Scientist: The target is a bacterial glyoxalase/fosfomycin resistance/dioxygenase domain-containing protein: MIIPNLLVTDIEKSLSFYRDILGMELVVLVSPQKDVSFEGNGAGAAFATLEWKNQNNKNNEAQSGGQIMLQTAQSLADELPIYSSENSPTPSGTIYFRGLSPEIILNKVPQNIIVKGPLQQWYGMNELYLRDPDGYIICVGIPIGNAPQ

The starting nanobody, numbered sequentially along its chain, is: QVQLQESGGGLVQAGGSLRLSCAASGHTSRIKYIGWFRQAPGKEREFVGAISTSDGSTSYADSVKDRFTISRDNAKNTVYLEMNNLKPEDTAVYYCAALRAFPPGGVGEQFYRYWGQGTQVTVSS

Predicted starting complex, target first:
Amino acid sequence: MIIPNLLVTDIEKSLSFYRDILGMELVVLVSPQKDVSFEGNGAGAAFATLEWKNQNNKNNEAQSGGQIMLQTAQSLADELPIYSSENSPTPSGTIYFRGLSPEIILNKVPQNIIVKGPLQQWYGMNELYLRDPDGYIICVGIPIGNAPQ
Amino acid sequence: QVQLQESGGGLVQAGGSLRLSCAASGHTSRIKYIGWFRQAPGKEREFVGAISTSDGSTSYADSVKDRFTISRDNAKNTVYLEMNNLKPEDTAVYYCAALRAFPPGGVGEQFYRYWGQGTQVTVSS
């Protein structure tokens, strides 16, 4: 299992994207004082864990749940002094979330965060590329067409 | 979303054995660890041991290592704590708890979201 840890500027803004648009489940929040909670909007949080639900039981390649971590610059620098508390996110790659149809979330997605799609790719995926609040590029994709039985 | 119910507590003489059960119900597929904790009268709750639901690996507090064993029955959604060679200092209320957060290794009780109500274990001399 691999769990990405993303440097974010504001966990509340990140939750508005990952939880409220993408439908990820909030698992844990941690305050700068190391108080742990299991719910909230992320205001003032230093760290969060979110979980991707496997909500697809069709005859396609449904994903098991996965997790991502979100962490503020100050919190990350406190744990790893090689980072600066003044760092900003500088995304250079993409994260691909499988098992959610773009059409299910499209009416929640502001036009200005759509980078590409929805589109059907030559490799058999229906995809939507979004920009998160910190500039991370996120793909949401699901197999297209009639999957084998 | 997840309910946990301990059972199997009771009175036992020192040197004896006891097996506790933790039955899980509700939305259990997302649980990462089942942990056992205990609280003796006048003391803080302490970690006893945990089992990973992904690979079945176990961890134990030093005070119970080699005496206690955690196992899981996936078909029954039940975790067991087998306690052998019990000592009076093992007297406590025993709790099972469920953790969904990763990456903690199952030790930090603050990461356990769901808790059972506890079962009393009393070890007489």

Where does it sit?

Colleague: On target strands bearing acidic Glu25 and Glu51, basic Lys53, polar Gln67 and several valines, with Ile3 and Phe38 in loops. The binder's CDR1 meets the charged patch, while CDR3 makes most other contacts. All structures and binding effects here are computed, not measured.

Scientist: Round one is Arg30Lys/Phe102Tyr/Arg113Pro. In CDR1, Arg30 forms salt bridges with target Glu25 and Glu51. In CDR3, Phe102 touches target Ile3 and Gln67, and Arg113 rests against target Phe38. Is this likely to harm binding?

Colleague: Yes, likely very harmful. No reliable pose emerges, and the three edits can't be separated. The start remains our reference, the best design so far.

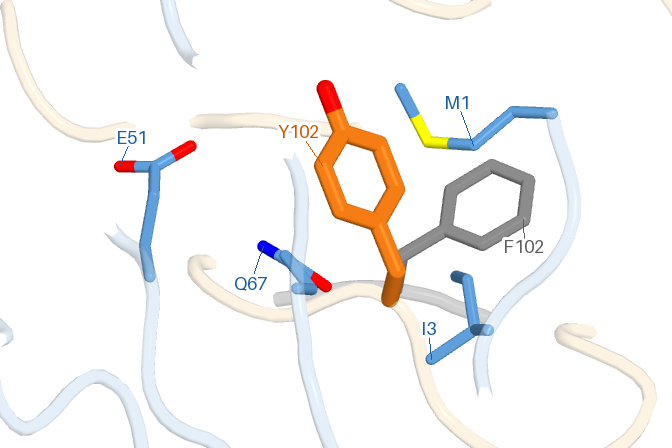
Phe102Tyr near target Met1, Ile3, Glu51 and Gln67, with the old side chain gray, the new one orange and target residues blue. The close-ups each come from a single predicted structure, whose polar contacts are dashed; the text goes by what most predictions agree on, which may be fewer bonds.

Scientist: What's the verdict on Lys32His/Arg113Tyr? Lys32, in CDR1, pairs with target Glu51, and Arg113 lies against Phe38.

Colleague: Unfavourable, with much weaker predicted binding and no dependable pose. Histidine is mostly uncharged, so the salt bridge may be lost, but either edit could be responsible.

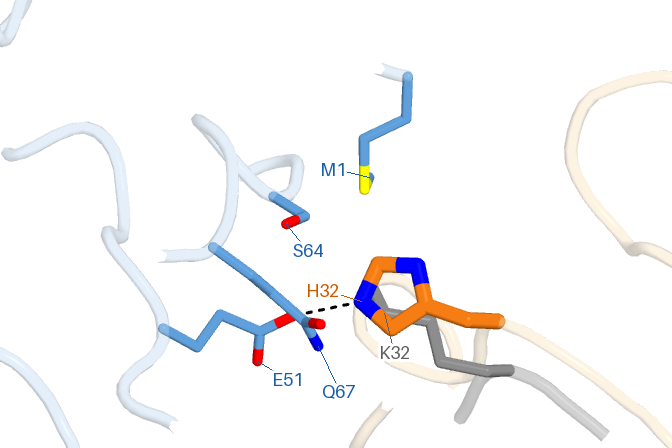
Lys32His beside target Glu51, Ser64 and Gln67.

Scientist: Arg30 reaches both target glutamates, and CDR3's Pro103 touches target Met69. If Arg30Ala/Pro103Trp were made, would binding suffer?

Colleague: Yes, it is predicted to suffer, and the pose is uncertain. Alanine can't form salt bridges and tryptophan might crowd the loop, though neither is tested alone.

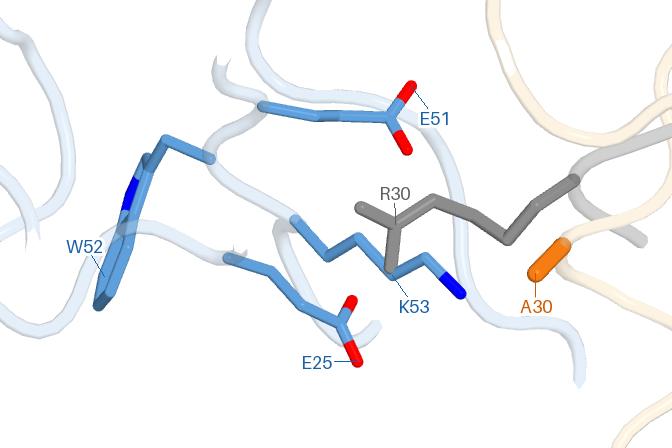
Arg30Ala beside target Glu25, Glu51 and Lys53.

Scientist: Gln110, in CDR3, leans on target Val36. Does binding rise after Gln110Lys?

Colleague: Yes, predicted binding rises. Lysine keeps the Val36 contact and hydrogen-bonds to the backbone of target Lys34, while binder Phe102 gains packing against Gln67. Lysine's long chain probably lets it lie along the valine and still reach a backbone oxygen. This becomes the reference.

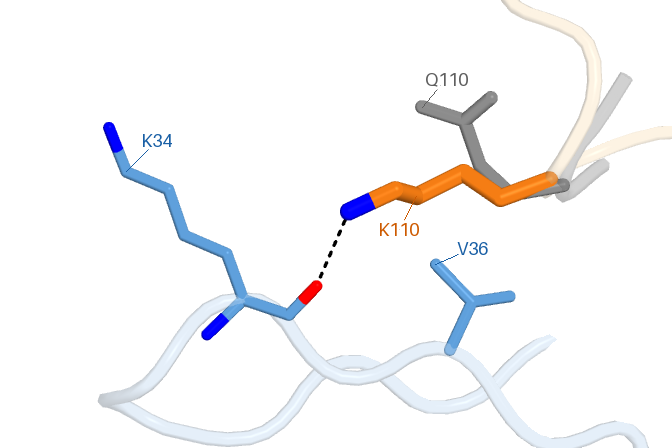
Gln110Lys with target Lys34 and Val36.

Scientist: CDR1's Ser29 grazes target Glu61 and Ala62, and CDR3's Pro104 contacts target Met69. Would the binder bind better or worse after Ser29Val/Pro104Asn?

Colleague: Much worse, the prediction says, with no trustworthy pose. Losing proline may loosen CDR3, or valine may suit that polar edge poorly.

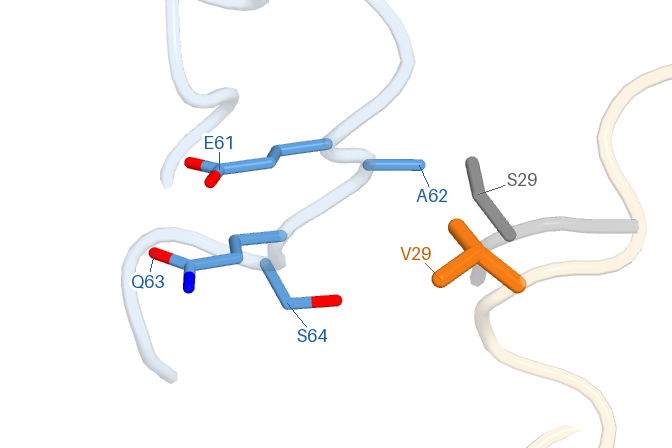
Ser29Val by the target loop from Glu61 to Ser64.

Scientist: In CDR3, Phe111 covers target Val28 and Val36, while Tyr112 brushes Phe38. Is Phe111Gly/Tyr112Arg likely to be harmful?

Colleague: Yes, likely severely so, and the model finds no convincing placement. Glycine would leave the hydrophobic valines uncovered, although losing Tyr112 may matter too.

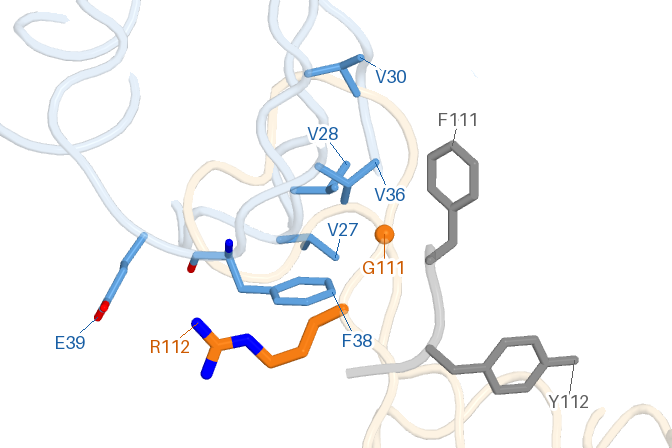
Phe111Gly/Tyr112Arg laid onto the earlier pose, near target Val28, Val36 and Phe38.

Scientist: CDR3's Arg100 pairs with target Glu25 and Glu51, and its backbone hydrogen-bonds to Gln67. Arg113 sits on Phe38. Your verdict on Arg100Asn/Arg113Tyr?

Colleague: Strongly unfavourable in the prediction, without a settled pose. Asparagine gives up the charge, but Arg113Tyr also appeared in an earlier losing pair, so I can't blame position 100.

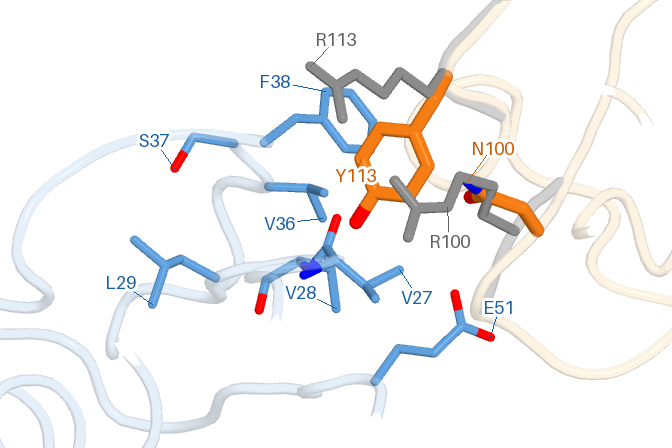
Arg100Asn/Arg113Tyr laid onto the earlier pose, near target Val27, Phe38 and Glu51.

Scientist: CDR3's Ala101 lightly touches target Val27 and Gln67, and Arg113 meets Phe38. Would binding suffer with Ala101Pro/Arg113Lys?

Colleague: Yes, it is expected to suffer badly, and no pose is credible. Proline could distort the backbone between two residues that bond to Gln67. Lysine keeps the charge but lacks arginine's flat end, which suits aromatic rings. Either might explain it.

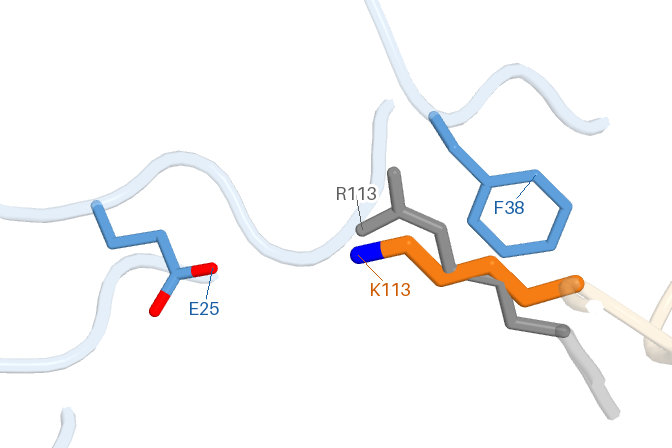
Arg113Lys with target Glu25 and Phe38.

Scientist: Next is Arg30Asp/Arg100Leu. Arg30 now pairs with target Glu25 and sits near the similarly charged Lys53. Arg100 bridges both glutamates and bonds to Gln67. Does binding rise?

Colleague: Yes, computed binding rises, and both edits enter the reference. Asp30 forms a salt bridge with Lys53, despite lying near Glu25 and Glu51. Leu100 loses the salt bridges but retains the backbone bond to Gln67. Perhaps pairing with Lys53 offsets the losses; evidently these arginines are replaceable together.

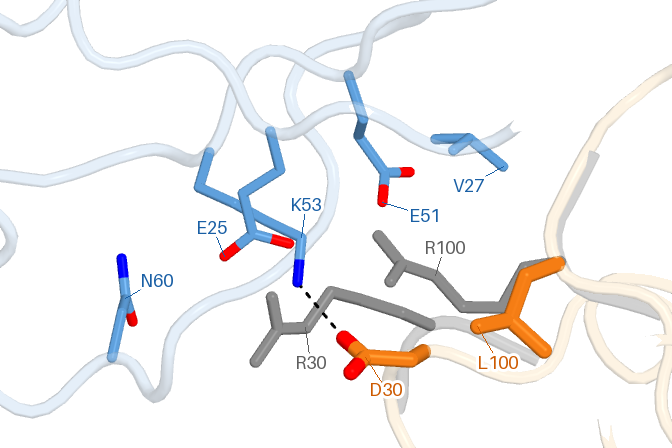
Arg30Asp/Arg100Leu with target Glu25, Val27, Glu51 and Lys53.

Scientist: In this reference, Arg113 contacts target Phe38 and forms a salt bridge with Glu39. Better or worse after Arg113Tyr alone?

Colleague: Far worse, as modelled, with no reliable pose. This isolates the position. Arginine can lie against a ring while offering positive charge to a nearby acid, a combination tyrosine presumably can't match. That may also explain both earlier pairs containing this edit.

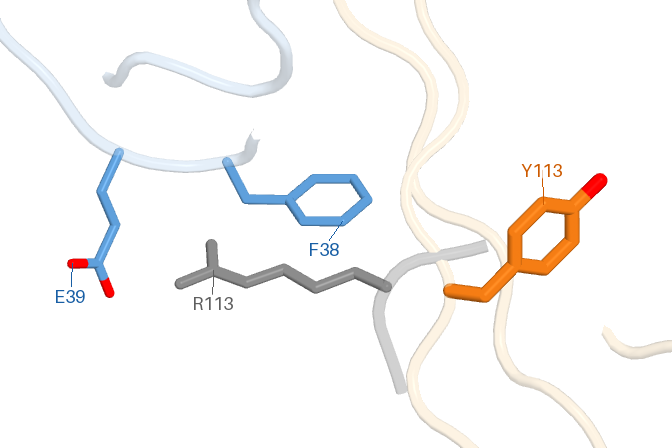
Arg113Tyr laid onto the earlier pose, beside target Phe38 and Glu39.

Scientist: Phe102 nestles against target Met1, Ile3 and Gln67, bonding to Gln67 through its backbone. Pro103 and Val107, also in CDR3, currently make no lasting contact. Is Phe102Tyr/Pro103Thr/Val107Phe likely to be harmful?

Colleague: No, likely beneficial, so all three join the reference. Tyr102 keeps the same contacts, and neither Thr103 nor Phe107 steadily touches the target, so contacts don't explain the gain. Tyrosine's acceptance here suggests round one's trouble lay elsewhere.

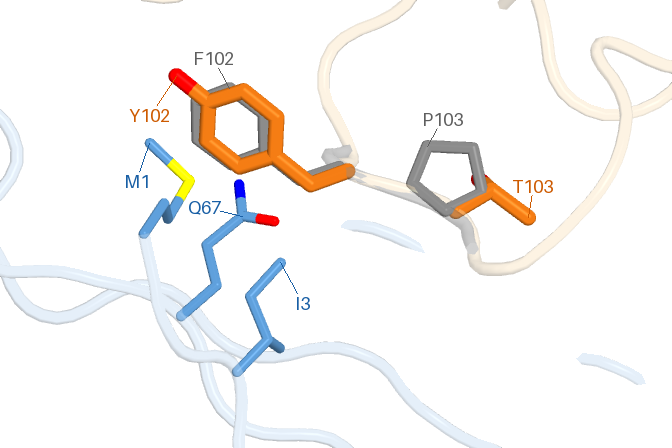
Phe102Tyr/Pro103Thr near target Met1, Ile3 and Gln67.

Scientist: Leu100 holds its backbone bond to target Gln67, and Tyr112 skims Phe38. What's the verdict on Leu100Phe/Tyr112Leu?

Colleague: Unfavourable, with far weaker predicted binding and a different pose. Phe100 has no steady target contact, and Leu112 only grazes Gln67. Phenylalanine might be too bulky, or Tyr112 might support the loop's shape.

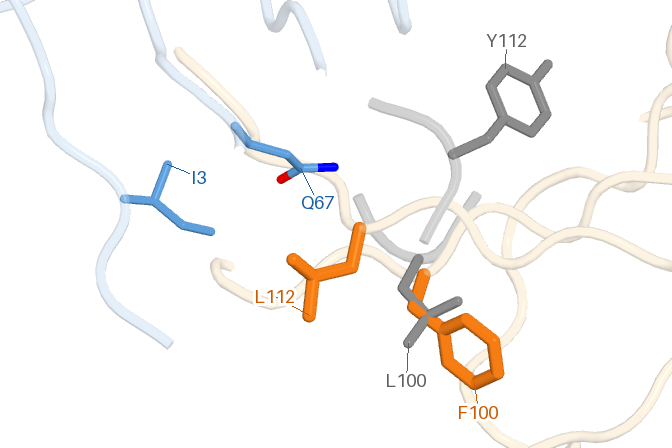
Leu100Phe/Tyr112Leu, with the old binder laid onto the new pose, near target Ile3 and Gln67.

Scientist: Neither Ser52 in CDR2 nor Leu99 in CDR3 touches the target consistently. Would binding suffer with Ser52Leu/Leu99Gln?

Colleague: No, it is actually predicted to improve, and both carry forward into the reference. Neither new residue makes steady contact either. An effect on the binder's own loops is possible, but that's a guess.

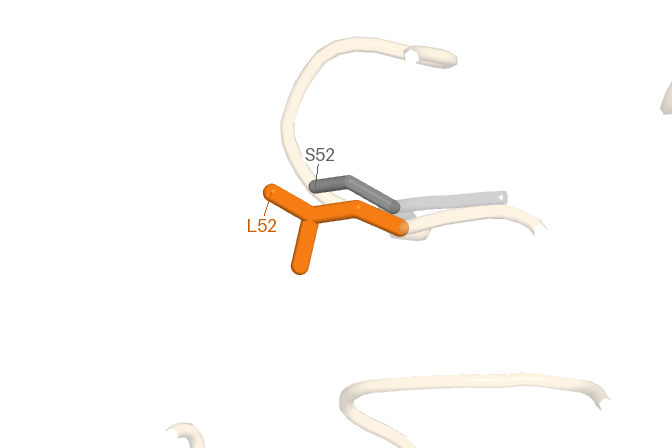
Ser52Leu, with no target residue close enough to draw.

Scientist: Tyr102 lies against target Met1, Ile3 and Gln67, and Arg113 against Phe38. Does binding rise after Tyr102Met/Arg113Leu?

Colleague: No, predicted binding falls sharply, leaving no dependable pose. Losing the ring at 102 may hurt, but losing Arg113 could suffice.

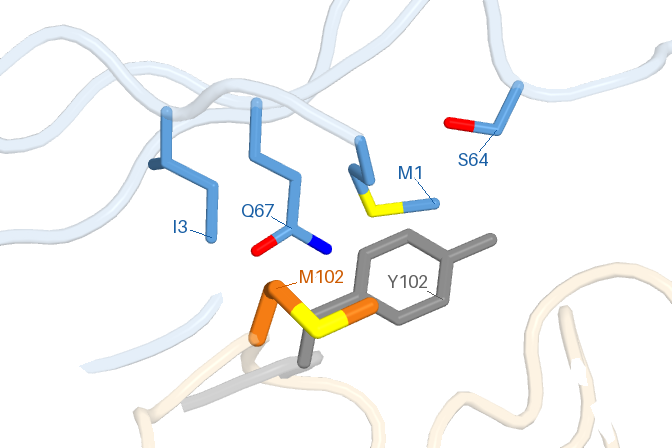
Tyr102Met near target Met1, Ile3, Ser64 and Gln67.

Scientist: Asp30 pairs with target Lys53 near the two glutamates, and Leu100 bonds to Gln67. Better or worse after Asp30Leu/Leu100Phe?

Colleague: Neither, predicted binding is similar, so the reference stays. Leu30 trades the salt bridge and the repulsion for packing against target Lys53, Gln63 and Ser64, which may balance out. Binder Ser29 gains a hydrogen bond to target Ala62's backbone, and Thr103 touches target Met69. Phe100 keeps the Gln67 bond, pointing suspicion toward Tyr112Leu in round twelve, although the surrounding residues differ.

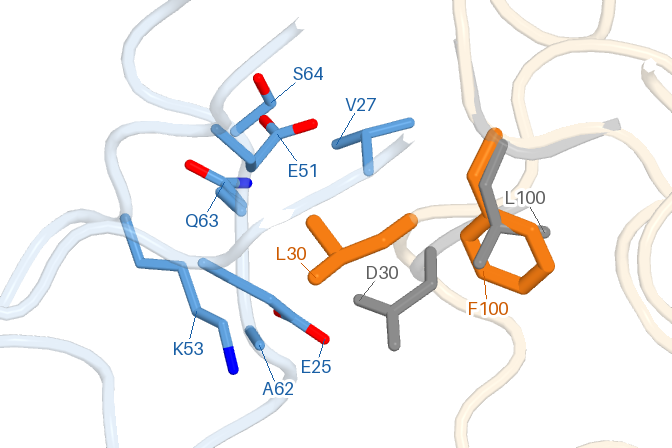
Asp30Leu/Leu100Phe near target Glu25, Glu51, Lys53, Gln63 and Ser64.

Scientist: Which design is best overall?

Colleague: The one from round thirteen, with a confidently modelled interface and far better predicted binding than the start. It carries Arg30Asp/Ser52Leu/Leu99Gln/Arg100Leu/Phe102Tyr/Pro103Thr/Val107Phe/Gln110Lys: QVQLQESGGGLVQAGGSLRLSCAASGHTSDIKYIGWFRQAPGKEREFVGAILTSDGSTSYADSVKDRFTISRDNAKNTVYLEMNNLKPEDTAVYYCAAQLAYTPGGFGEKFYRYWGQGTQVTVSS

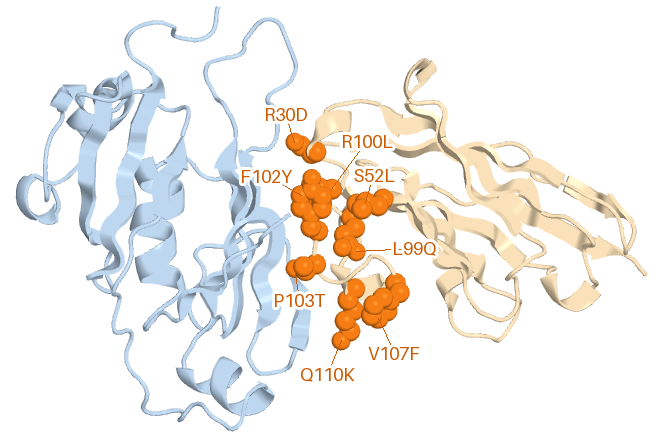
The final complex, target pale blue and binder pale orange, with side chains that differ from the start as orange spheres.

Scientist: So what does this target want from a binder?

Colleague: The predictions favor arginine at 113 against target Phe38 and lysine at 110 along target Val36, the two choices tested singly. They also favor an aromatic ring at 102 against target Met1, Ile3 and Gln67, Phe111 over target Val28, Val30 and Val36, and Lys32 paired with target Glu51, though that evidence comes from combined edits.

Positions 30 and 100 are more permissive. Aspartate or leucine at 30 can engage target Lys53, and leucine or phenylalanine at 100 can preserve the backbone bond to Gln67, so the acidic patch needn't be matched charge for charge. Above all, avoid replacing Arg113. Be cautious too about removing the rings at 111 and 112, adding proline at 101, or losing it at 104.